# Design review: a nanobody against a head-tail adaptor protein

The target was a head-tail adaptor protein from Alphaproteobacteria, or possibly one domain of it: MALIFLDPGLLRRRVRLEAAVAVPDGSGGIRQSFGEVAELSAHVEPVSAEVQERFAAREGRVTHRVICRFRPDVVRGMAFVFQGRRLAIRTVHDPDESERFLVCRCEEEA

The starting nanobody was: QVQLVESGGALVQPGGSLRLSCAASGFVDDVLMSSWYRQAPGKEREWVAAIYVFGDEVSYEDSVKGRFTISRDDARNTVYLQMNSLKPEDTAVYYCARRSANPNSVYMYWGQGTQVTVSS

Modelled complex:
């Protein structure tokens, strides 16, 4: 569904943004760990089963849409965490190219 | 080894200015983006500003727009945050971060932080 109009007052949830963090492994190499980047305000909504089926052929399995204010540090491969659930970010886009909001299509990890 | 070291944090009065520096060393991977975050007492870490390596594009969190300026000096491998018109709400530990790529992954790297205190 195209958003005709985004209301910043709908960004009412606090979510944690996580990313891969480089950690030295003690042997001259690097271990990858996921760690907190920041907390931010967002809107989190589930994607209906019918819509999930339509997206699966194009974007993989998408279970949630997360909307936040525009910012450059939210990218594919990161995750949002809220209420003990981890939502891997599959796509990120600016819905009207105005640099006000990001729409993130996410897959909940088991 | 890869290091990011912040400096320039201090105690200042409201309305004052500070410049933070983030010196980087030991990076062998391509840098994609440099950014500043801050964490106030009792709060979670929040994004403040970012600068992309390509094209020098910058972005700011709304509450700091017009007051803070992010910049970089590639010759010194250093990123700056010029903070003007400081308010008590800007009191926080400021962290610099880099997003870099290697053949297998894209990583976040963090500095240790520098304390900024804005108080009468």
């Amino acid at each position: 569904m195209a958003l005709i109009f985004l209301d910043p007052g709908l960004l009412r949830r606090r979510v944690r943004l996580e990313a891969a963090v480089a950690v030295p492994d003690g042997s001259g190499g690097i271990r990858q760990s996921f760690g907190e980047v920041a907390e931010l305000s967002a809107h989190v909504e589930p994607v209906s089963a019918e819509v999930q089926e339509r997206f699966a052929a194009r974007e993989g399995r998408v279970t949630h849409r997360v909307i936040c204010r525009f910012r450059p540090d939210v990218v594919r491969g990161m995750a949002f965490v809220f209420q003990g659930r981890r939502l891997a970010i599959r796509t990120v886009h600016d819905p009207d190219e105005s640099e006000r909001f990001l729409v993130c299509r996410c897959e909940e990890e088991a | 080894q890869v290091q990011l070291v912040e400096s320039g944090g201090a105690l200042v009065q409201p309305g004052g200015s500070l410049r933070l520096s983030c010196a980087a060393s030991g990076f062998v991977d391509d840098v994609l983006m440099s950014s500043w975050y801050r964490q106030a007492p009792g709060k979670e870490r929040e994004w403040v500003a970012a600068i992309y390596v390509f094209g020098d594009e910058v972005s700011y969190e709304d509450s700091v727009k017009g007051r803070f300026t992010i910049s970089r000096d590639d010759a010194r491998n250093t990123v700056y945050l010029q903070m003007n018109s400081l308010k008590p709400e800007d009191t926080a530990v400021y962290y610099c971060a880099r997003r870099s790529a290697n053949p297998n992954s894209v990583y976040m790297y963090w500095g240790q932080g520098t304390q900024v205190t804005v108080s009468s």

The site had two parts. The target's strands around Ala20–Ala22 and Glu36–Glu39 met the binder's CDR3 and framework, while its loop around Pro72 and Asp73 met CDR1, CDR2 and further framework residues. Numbering here is sequential along each chain and follows no antibody scheme.

All structures and outcomes were computed rather than measured, with changes in binding reflecting how a structure prediction model judged each interface. Each variant was made from the best design so far, called the parent, and compared with it.

## 1. N104S

Binder Asn104, in CDR3, had no consistent target partner. With N104S, the modelled complex seemed more loosely bound. Serine found no partner either, and the framework lost a hydrogen bond to target Val37 and a salt bridge to target Arg14. No local contact explained these losses.

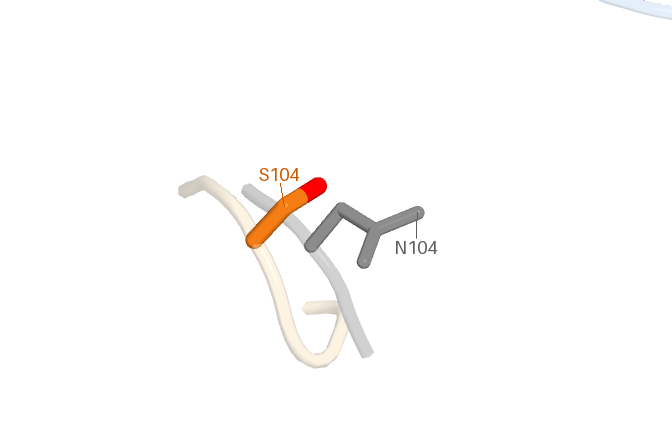
N104S, with the old side chain gray and the new one orange; target residues, blue in close-ups, are too distant to appear. In every panel, a dashed line is a polar contact in that particular model; the text follows the consensus of the predictions, so the two can differ.

## 2. M33L/A50W/E57H/S59Y

Binder Met33, in CDR1, rested on target Pro72 and Asp73. In CDR2, Ala50 grazed that proline, Ser59 lay against it, and Glu57 sat near target Glu99. This form was predicted to perform far worse than the parent. It could not be placed reliably. Tryptophan may have crowded the loop, although no replacement was isolated.

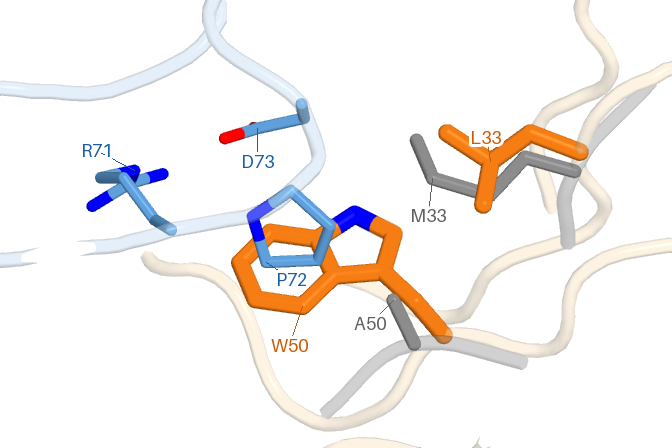
A50W and M33L beside target Arg71, Pro72 and Asp73.

## 3. Y52R/A101R/Y107L/M108A

Binder Tyr52 touched target Pro72, while binder Ala101 had no regular partner. In CDR3, Tyr107 covered target Val21 and Ala22, and Met108 met target Val37 and paired backbones with target Ala20. With these replacements in place, predicted binding fell sharply. No dependable arrangement emerged, possibly because packing against the strands was reduced.

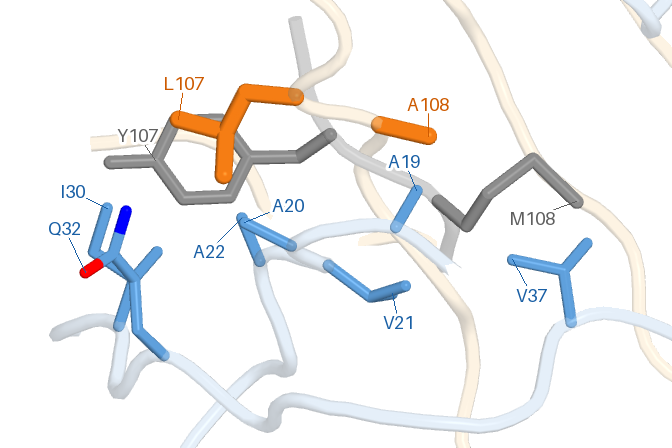
Y107L and M108A with target Ala19–Ala22, Ile30, Gln32 and Val37.

## 4. M108A

Binder Met108, which lay against target Val37 and hydrogen-bonded to the backbone of target Ala20, was replaced alone. In a word, the prediction was worse, and by a wide margin. The binder's position became uncertain. Alanine can form the same backbone bond, so methionine's long nonpolar side chain probably held this segment in place.

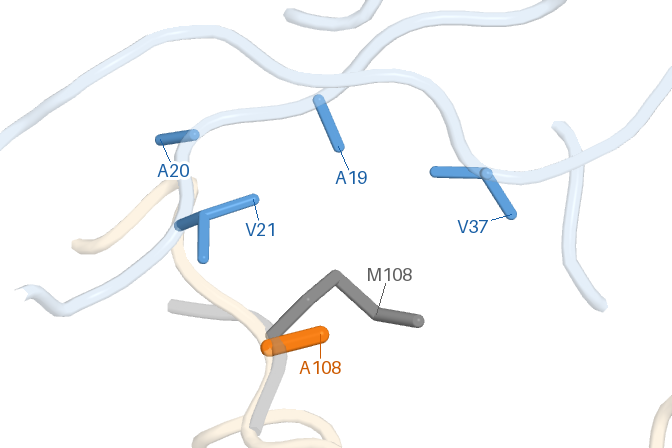
M108A laid onto the parent's pose, near target Ala19–Val21 and Val37.

## 5. Y52R/S59M/R99Y/S105D

Binder Tyr52 and Ser59 both touched target Pro72. Binder Arg99 brushed target Asp73, Val75 and Met78, and binder Ser105 brushed target Gln32. Predicted affinity declined steeply from the parent's. Without a trustworthy complex, the loss could not be traced to any replacement.

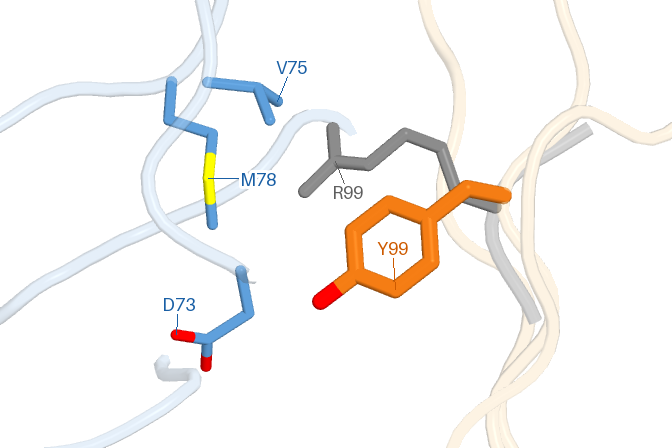
R99Y beside target Asp73, Val75 and Met78.

## 6. A50V

Binder Ala50 only just reached target Pro72. With A50V, the computed complex seemed much more loosely bound. Valine pressed on the proline, but binder Met33 lost its packing against target Pro72 and Asp73. The branched side chain probably displaced its neighbours, consistent with the tryptophan in variant 2.

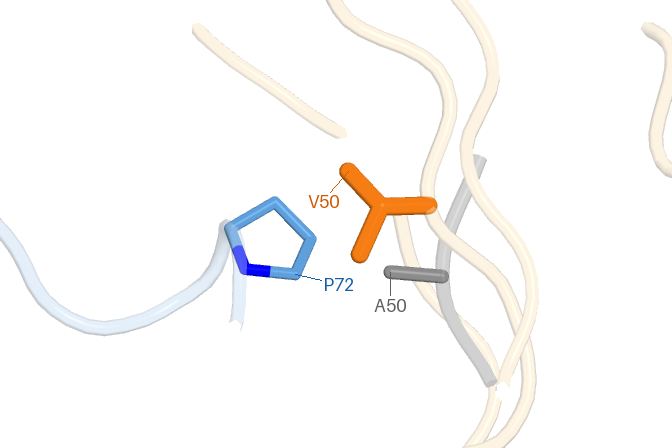
A50V beside target Pro72.

## 7. Y52M

Binder Tyr52, in CDR2, leaned on target Pro72. The Y52M form was predicted to perform better than the parent, and was carried forward. Methionine only skimmed the proline. Binder Tyr107 gained contact with target Ala20, but had also done so in variants 1 and 6, so the contacts left the gain unexplained. A flexible side chain may have fitted more easily than a ring.

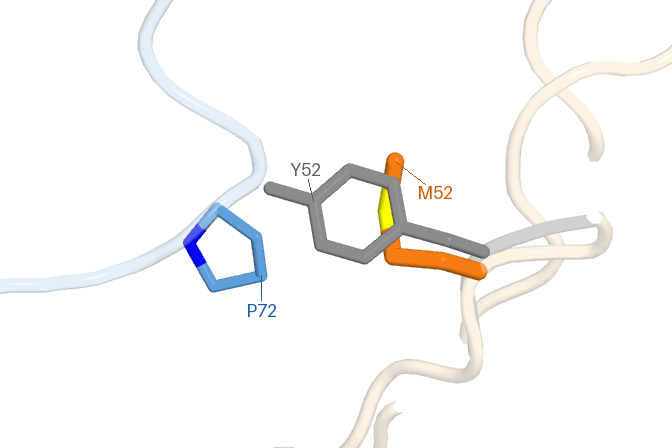
Y52M beside target Pro72.

## 8. M108A

In the new parent, binder Met108 still engaged target Val37 and the backbone of target Ala20. With M108A in place, predicted binding again fell sharply. No reliable placement was found, suggesting that Y52M could not compensate for the missing anchor.

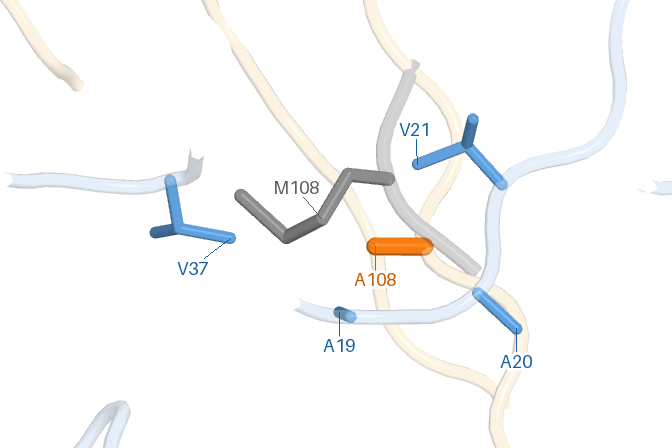
M108A near target Ala19–Val21 and Val37.

## 9. V106I

Binder Val106, in CDR3, lightly touched target Ala20. In a word, the prediction for V106I was neutral, and the parent stayed. Isoleucine made the same glancing contact, while binder Met108 gained packing on target Ala19. The extra carbon was probably too peripheral to matter.

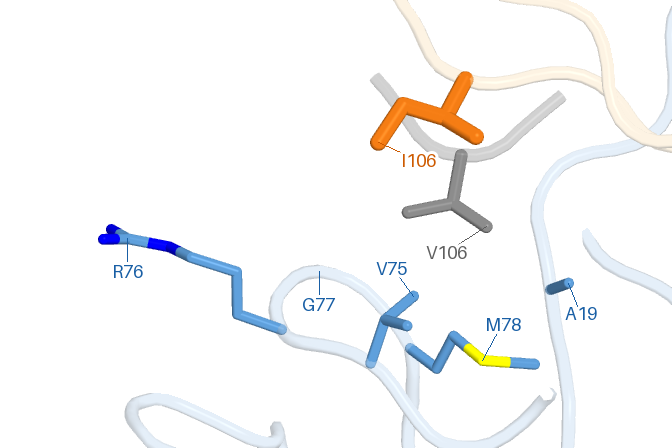
V106I with target Ala19 and Val75–Met78.

## 10. R99F/V106T/Y107R/M108A

Binder Arg99 and Val106 grazed target Val75 and Ala20, respectively. Binder Tyr107 lay on target Ala20, Ala22 and Gln32, hydrogen-bonding to the last, and binder Met108 held target Ala20 and Val37. Computed affinity showed a large decline. The binder had no convincing placement, which losing Met108 alone had been enough to cause, so the other replacements could not be judged.

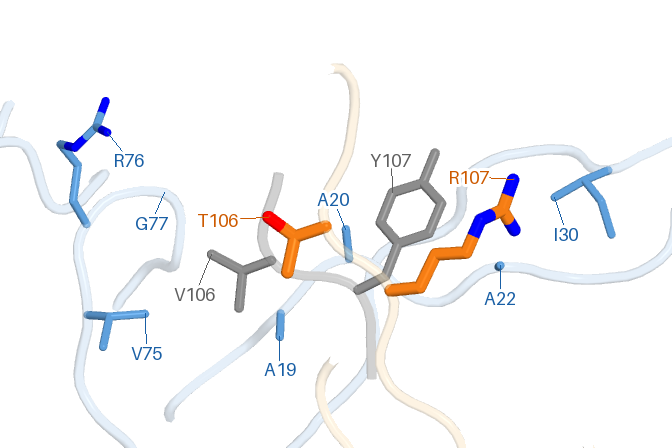
V106T and Y107R laid onto the parent's pose, near target Ala20, Ala22, Ile30 and Val75.

## 11. E57K/A101R/V106I/Y107I

Binder Glu57 faced the like charge of target Glu99. In CDR3, Ala101 lacked a partner, Val106 skimmed target Ala20, and Tyr107 engaged target Ala20, Ala22 and Gln32. With these replacements, the modelled complex seemed more tightly bound, and it became the parent.

Binder Lys57 formed a salt bridge with target Glu99. Binder Ile107 kept packing on target Ala22 and Gln32 without the hydrogen bond, while its neighbour Ile106 made only light contacts and binder Arg101 none that persisted. Turning repulsion into attraction was a plausible reason for the gain, but E57K was never tested alone.

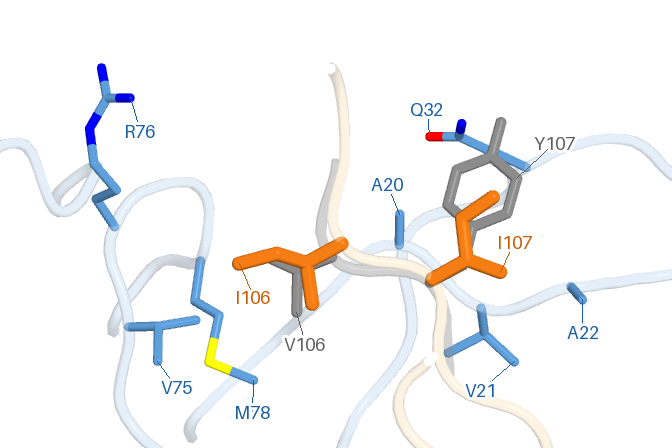
Y107I and V106I with target Ala20–Ala22, Gln32, Val75 and Arg76.

## 12. M108A

Binder Met108 now rested on target Ala19 and Val37 and paired backbones with target Ala20 and Ala22. The M108A form was predicted to perform worse than the parent. Alanine merely brushed target Ala22, and binder Ile107 lost its packing too, supporting the idea that methionine steadied the surrounding segment.

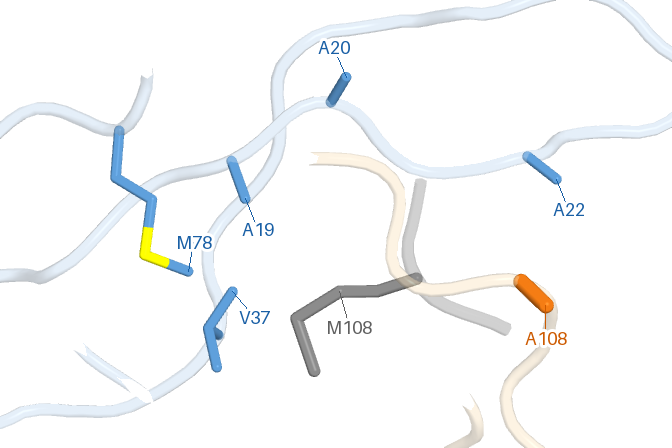
M108A with target Ala19, Ala20, Ala22, Val37 and Met78.

## 13. M33L

Binder Met33 sat against target Pro72 and Asp73. With M33L in place, predicted binding stayed level, and the parent was retained. Leucine kept both contacts, so a similarly sized nonpolar side chain appeared sufficient.

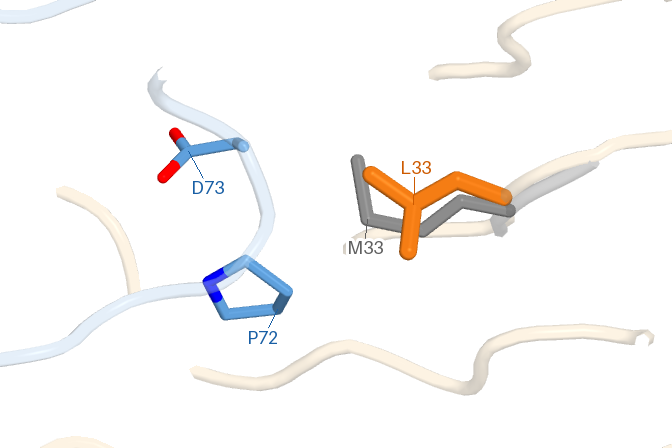
M33L beside target Pro72 and Asp73.

## 14. S105R

Binder Ser105, in CDR3, made faint contact with target Gln32. The prediction for S105R was, in a word, neutral, and the replacement was not kept. Arginine only grazed target Ala20 and Gln32, suggesting room for a large charged residue but little for it to grip.

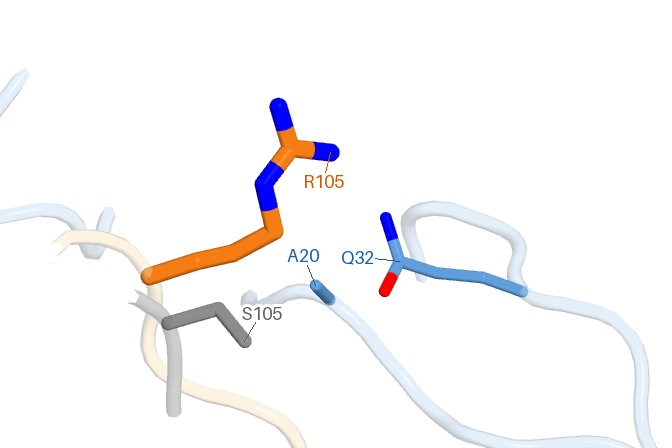
S105R near target Ala20 and Gln32.

## 15. M33I/S59V/I106M/I107M

Binder Met33 and Ser59 lay on the target's Pro72 loop. Binder Ile106 skimmed target Ala20, Val75 and Arg76, and binder Ile107 met target Ala22 and Gln32. Predicted affinity showed no real departure from the parent, which was retained. Binder Val59 added target Phe70 and binder Met107 added target Ala20 and Val21, while binder Ile33 lost target Asp73. These changes may have cancelled out, or each mattered little.

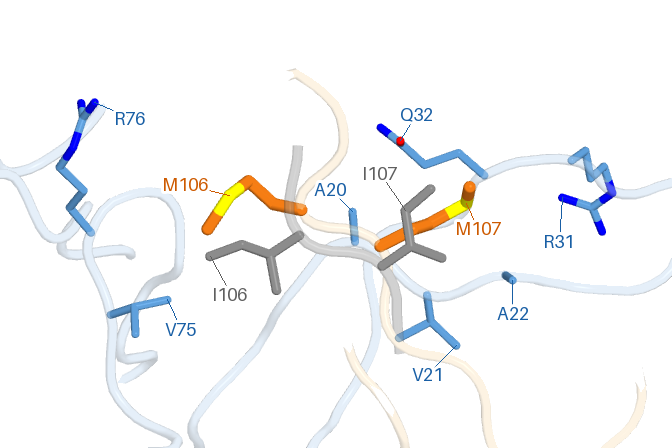
I107M and I106M with target Ala20–Ala22, Gln32, Val75 and Arg76.

## 16. M33H/M52Y/S59M/Y109F

Binder Met33, Ser59 and, more faintly, Met52 touched the target's Pro72 loop, while Tyr109 in CDR3 covered target Ala22 and Ile30. With these replacements, the modelled complex seemed far more loosely bound. Binder Tyr52 and Met59 packed against the loop, but His33 scarcely reached it and Phe109 had no lasting contact. Either loss, or undoing Y52M, could have contributed.

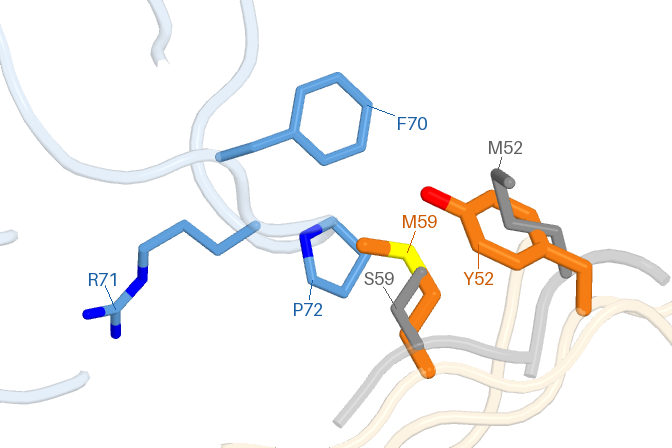
S59M and M52Y beside target Phe70, Arg71 and Pro72.

## 17. K57E/S59T/R99E/I107R

Binder Lys57 paired with target Glu99, binder Ser59 touched target Pro72, and binder Arg99 brushed target Pro72, Asp73 and Val75. Binder Ile107 lay on target Ala22 and Gln32. This form was predicted to perform far worse than the parent. Its placement was unresolved. Glutamates near target Glu99 and Asp73 may have been repelled, and arginine may have suited the strand surface poorly.

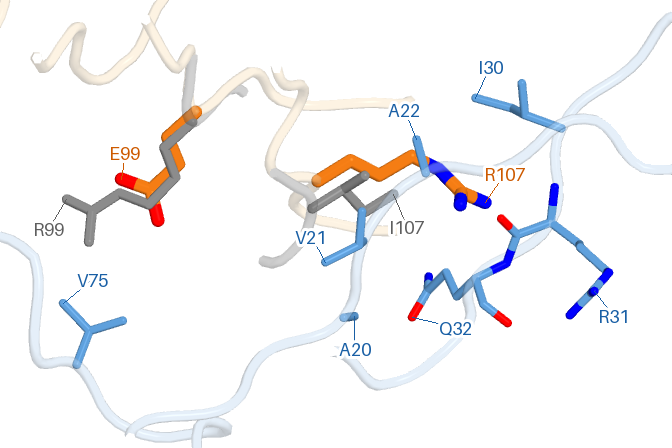
I107R and R99E laid onto the parent's pose, near target Ala20–Ala22, Ile30–Gln32 and Val75.

## 18. R99L

Binder Arg99, in light contact with target Pro72, Asp73 and Val75, was replaced alone. With R99L in place, predicted binding fell. Leucine settled against target Val75 and Met78, but binder Arg45 lost its hydrogen bonds to the backbone of target Glu36 and Val37. The new packing may have come at the expense of the framework's fit.

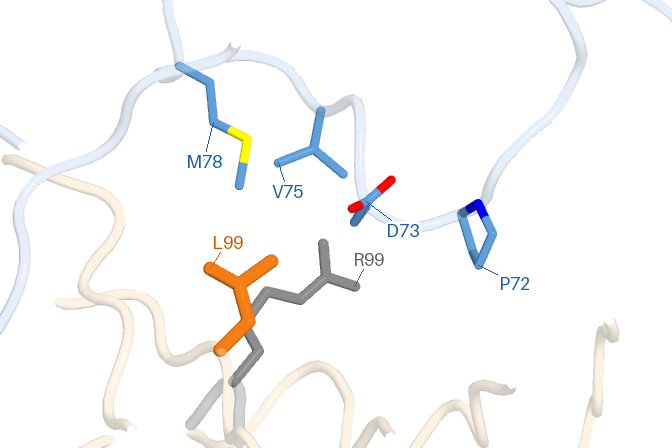
R99L with target Pro72, Asp73, Val75 and Met78.

## 19. M33L/V58P/I107Y/M108A

Binder Met33 touched target Pro72 and Asp73, Val58 in CDR2 had no regular partner, and binder Ile107 and Met108 lay along the target's strands. The prediction could be summed up as far worse. The binder shifted: its Leu33 lost the loop, its Tyr107 met target Ala22, and its Ala108 only grazed target Val21. Losing Met108 probably contributed, and proline may have distorted CDR2.

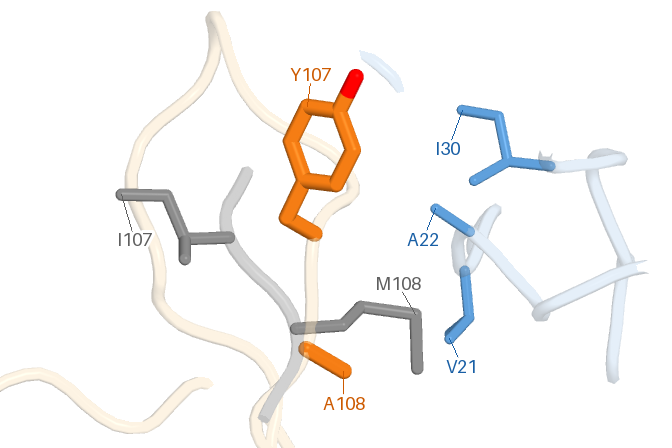
I107Y and M108A near target Val21, Ala22 and Ile30, with the parent laid onto the new pose.

## The final design

The best design was variant 11, carrying Y52M/E57K/A101R/V106I/Y107I. It was predicted to bind far better than the starting nanobody, and its interface was modelled with confidence.

Its sequence was: QVQLVESGGALVQPGGSLRLSCAASGFVDDVLMSSWYRQAPGKEREWVAAIMVFGDKVSYEDSVKGRFTISRDDARNTVYLQMNSLKPEDTAVYYCARRSRNPNSIIMYWGQGTQVTVSS

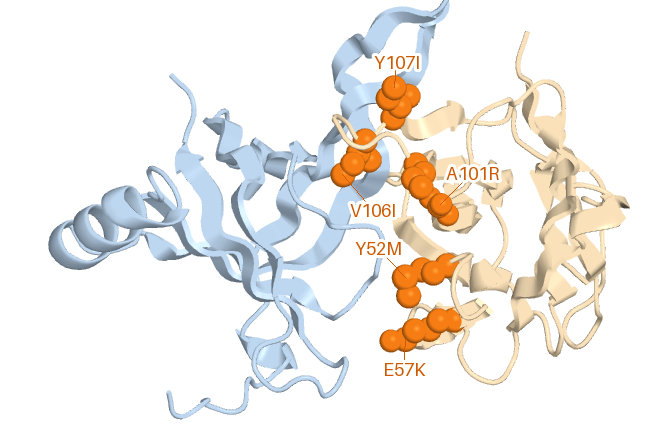
The final complex, with the target pale blue, the binder pale orange and side chains that differ from the start as orange spheres.

## What this target wants from a binder

Along the strands, the predictions most clearly favored binder Met108, packed on target Ala19 and Val37 with its backbone paired to target Ala20 and Ala22. Beside it, they favored an uncharged packing residue at 107, such as isoleucine or methionine, and keeping Tyr109, though neither position was tested alone.

Around target Pro72, they favored a binder with methionine or leucine at 33, a small alanine at 50, and methionine over tyrosine at 52. Binder Lys57 opposite target Glu99 belonged to the best combination. The framework's Tyr37, Arg45, Trp47, Asp62 and Trp110 also carried the interface but were never varied.

The predictions argued against trimming binder Met108 to alanine, enlarging Ala50 or exchanging Arg99 for leucine and, less certainly, against arginine at 107 or acidic residues facing target Asp73 and Glu99. They favored preserving existing contacts over adding packing that disturbed them.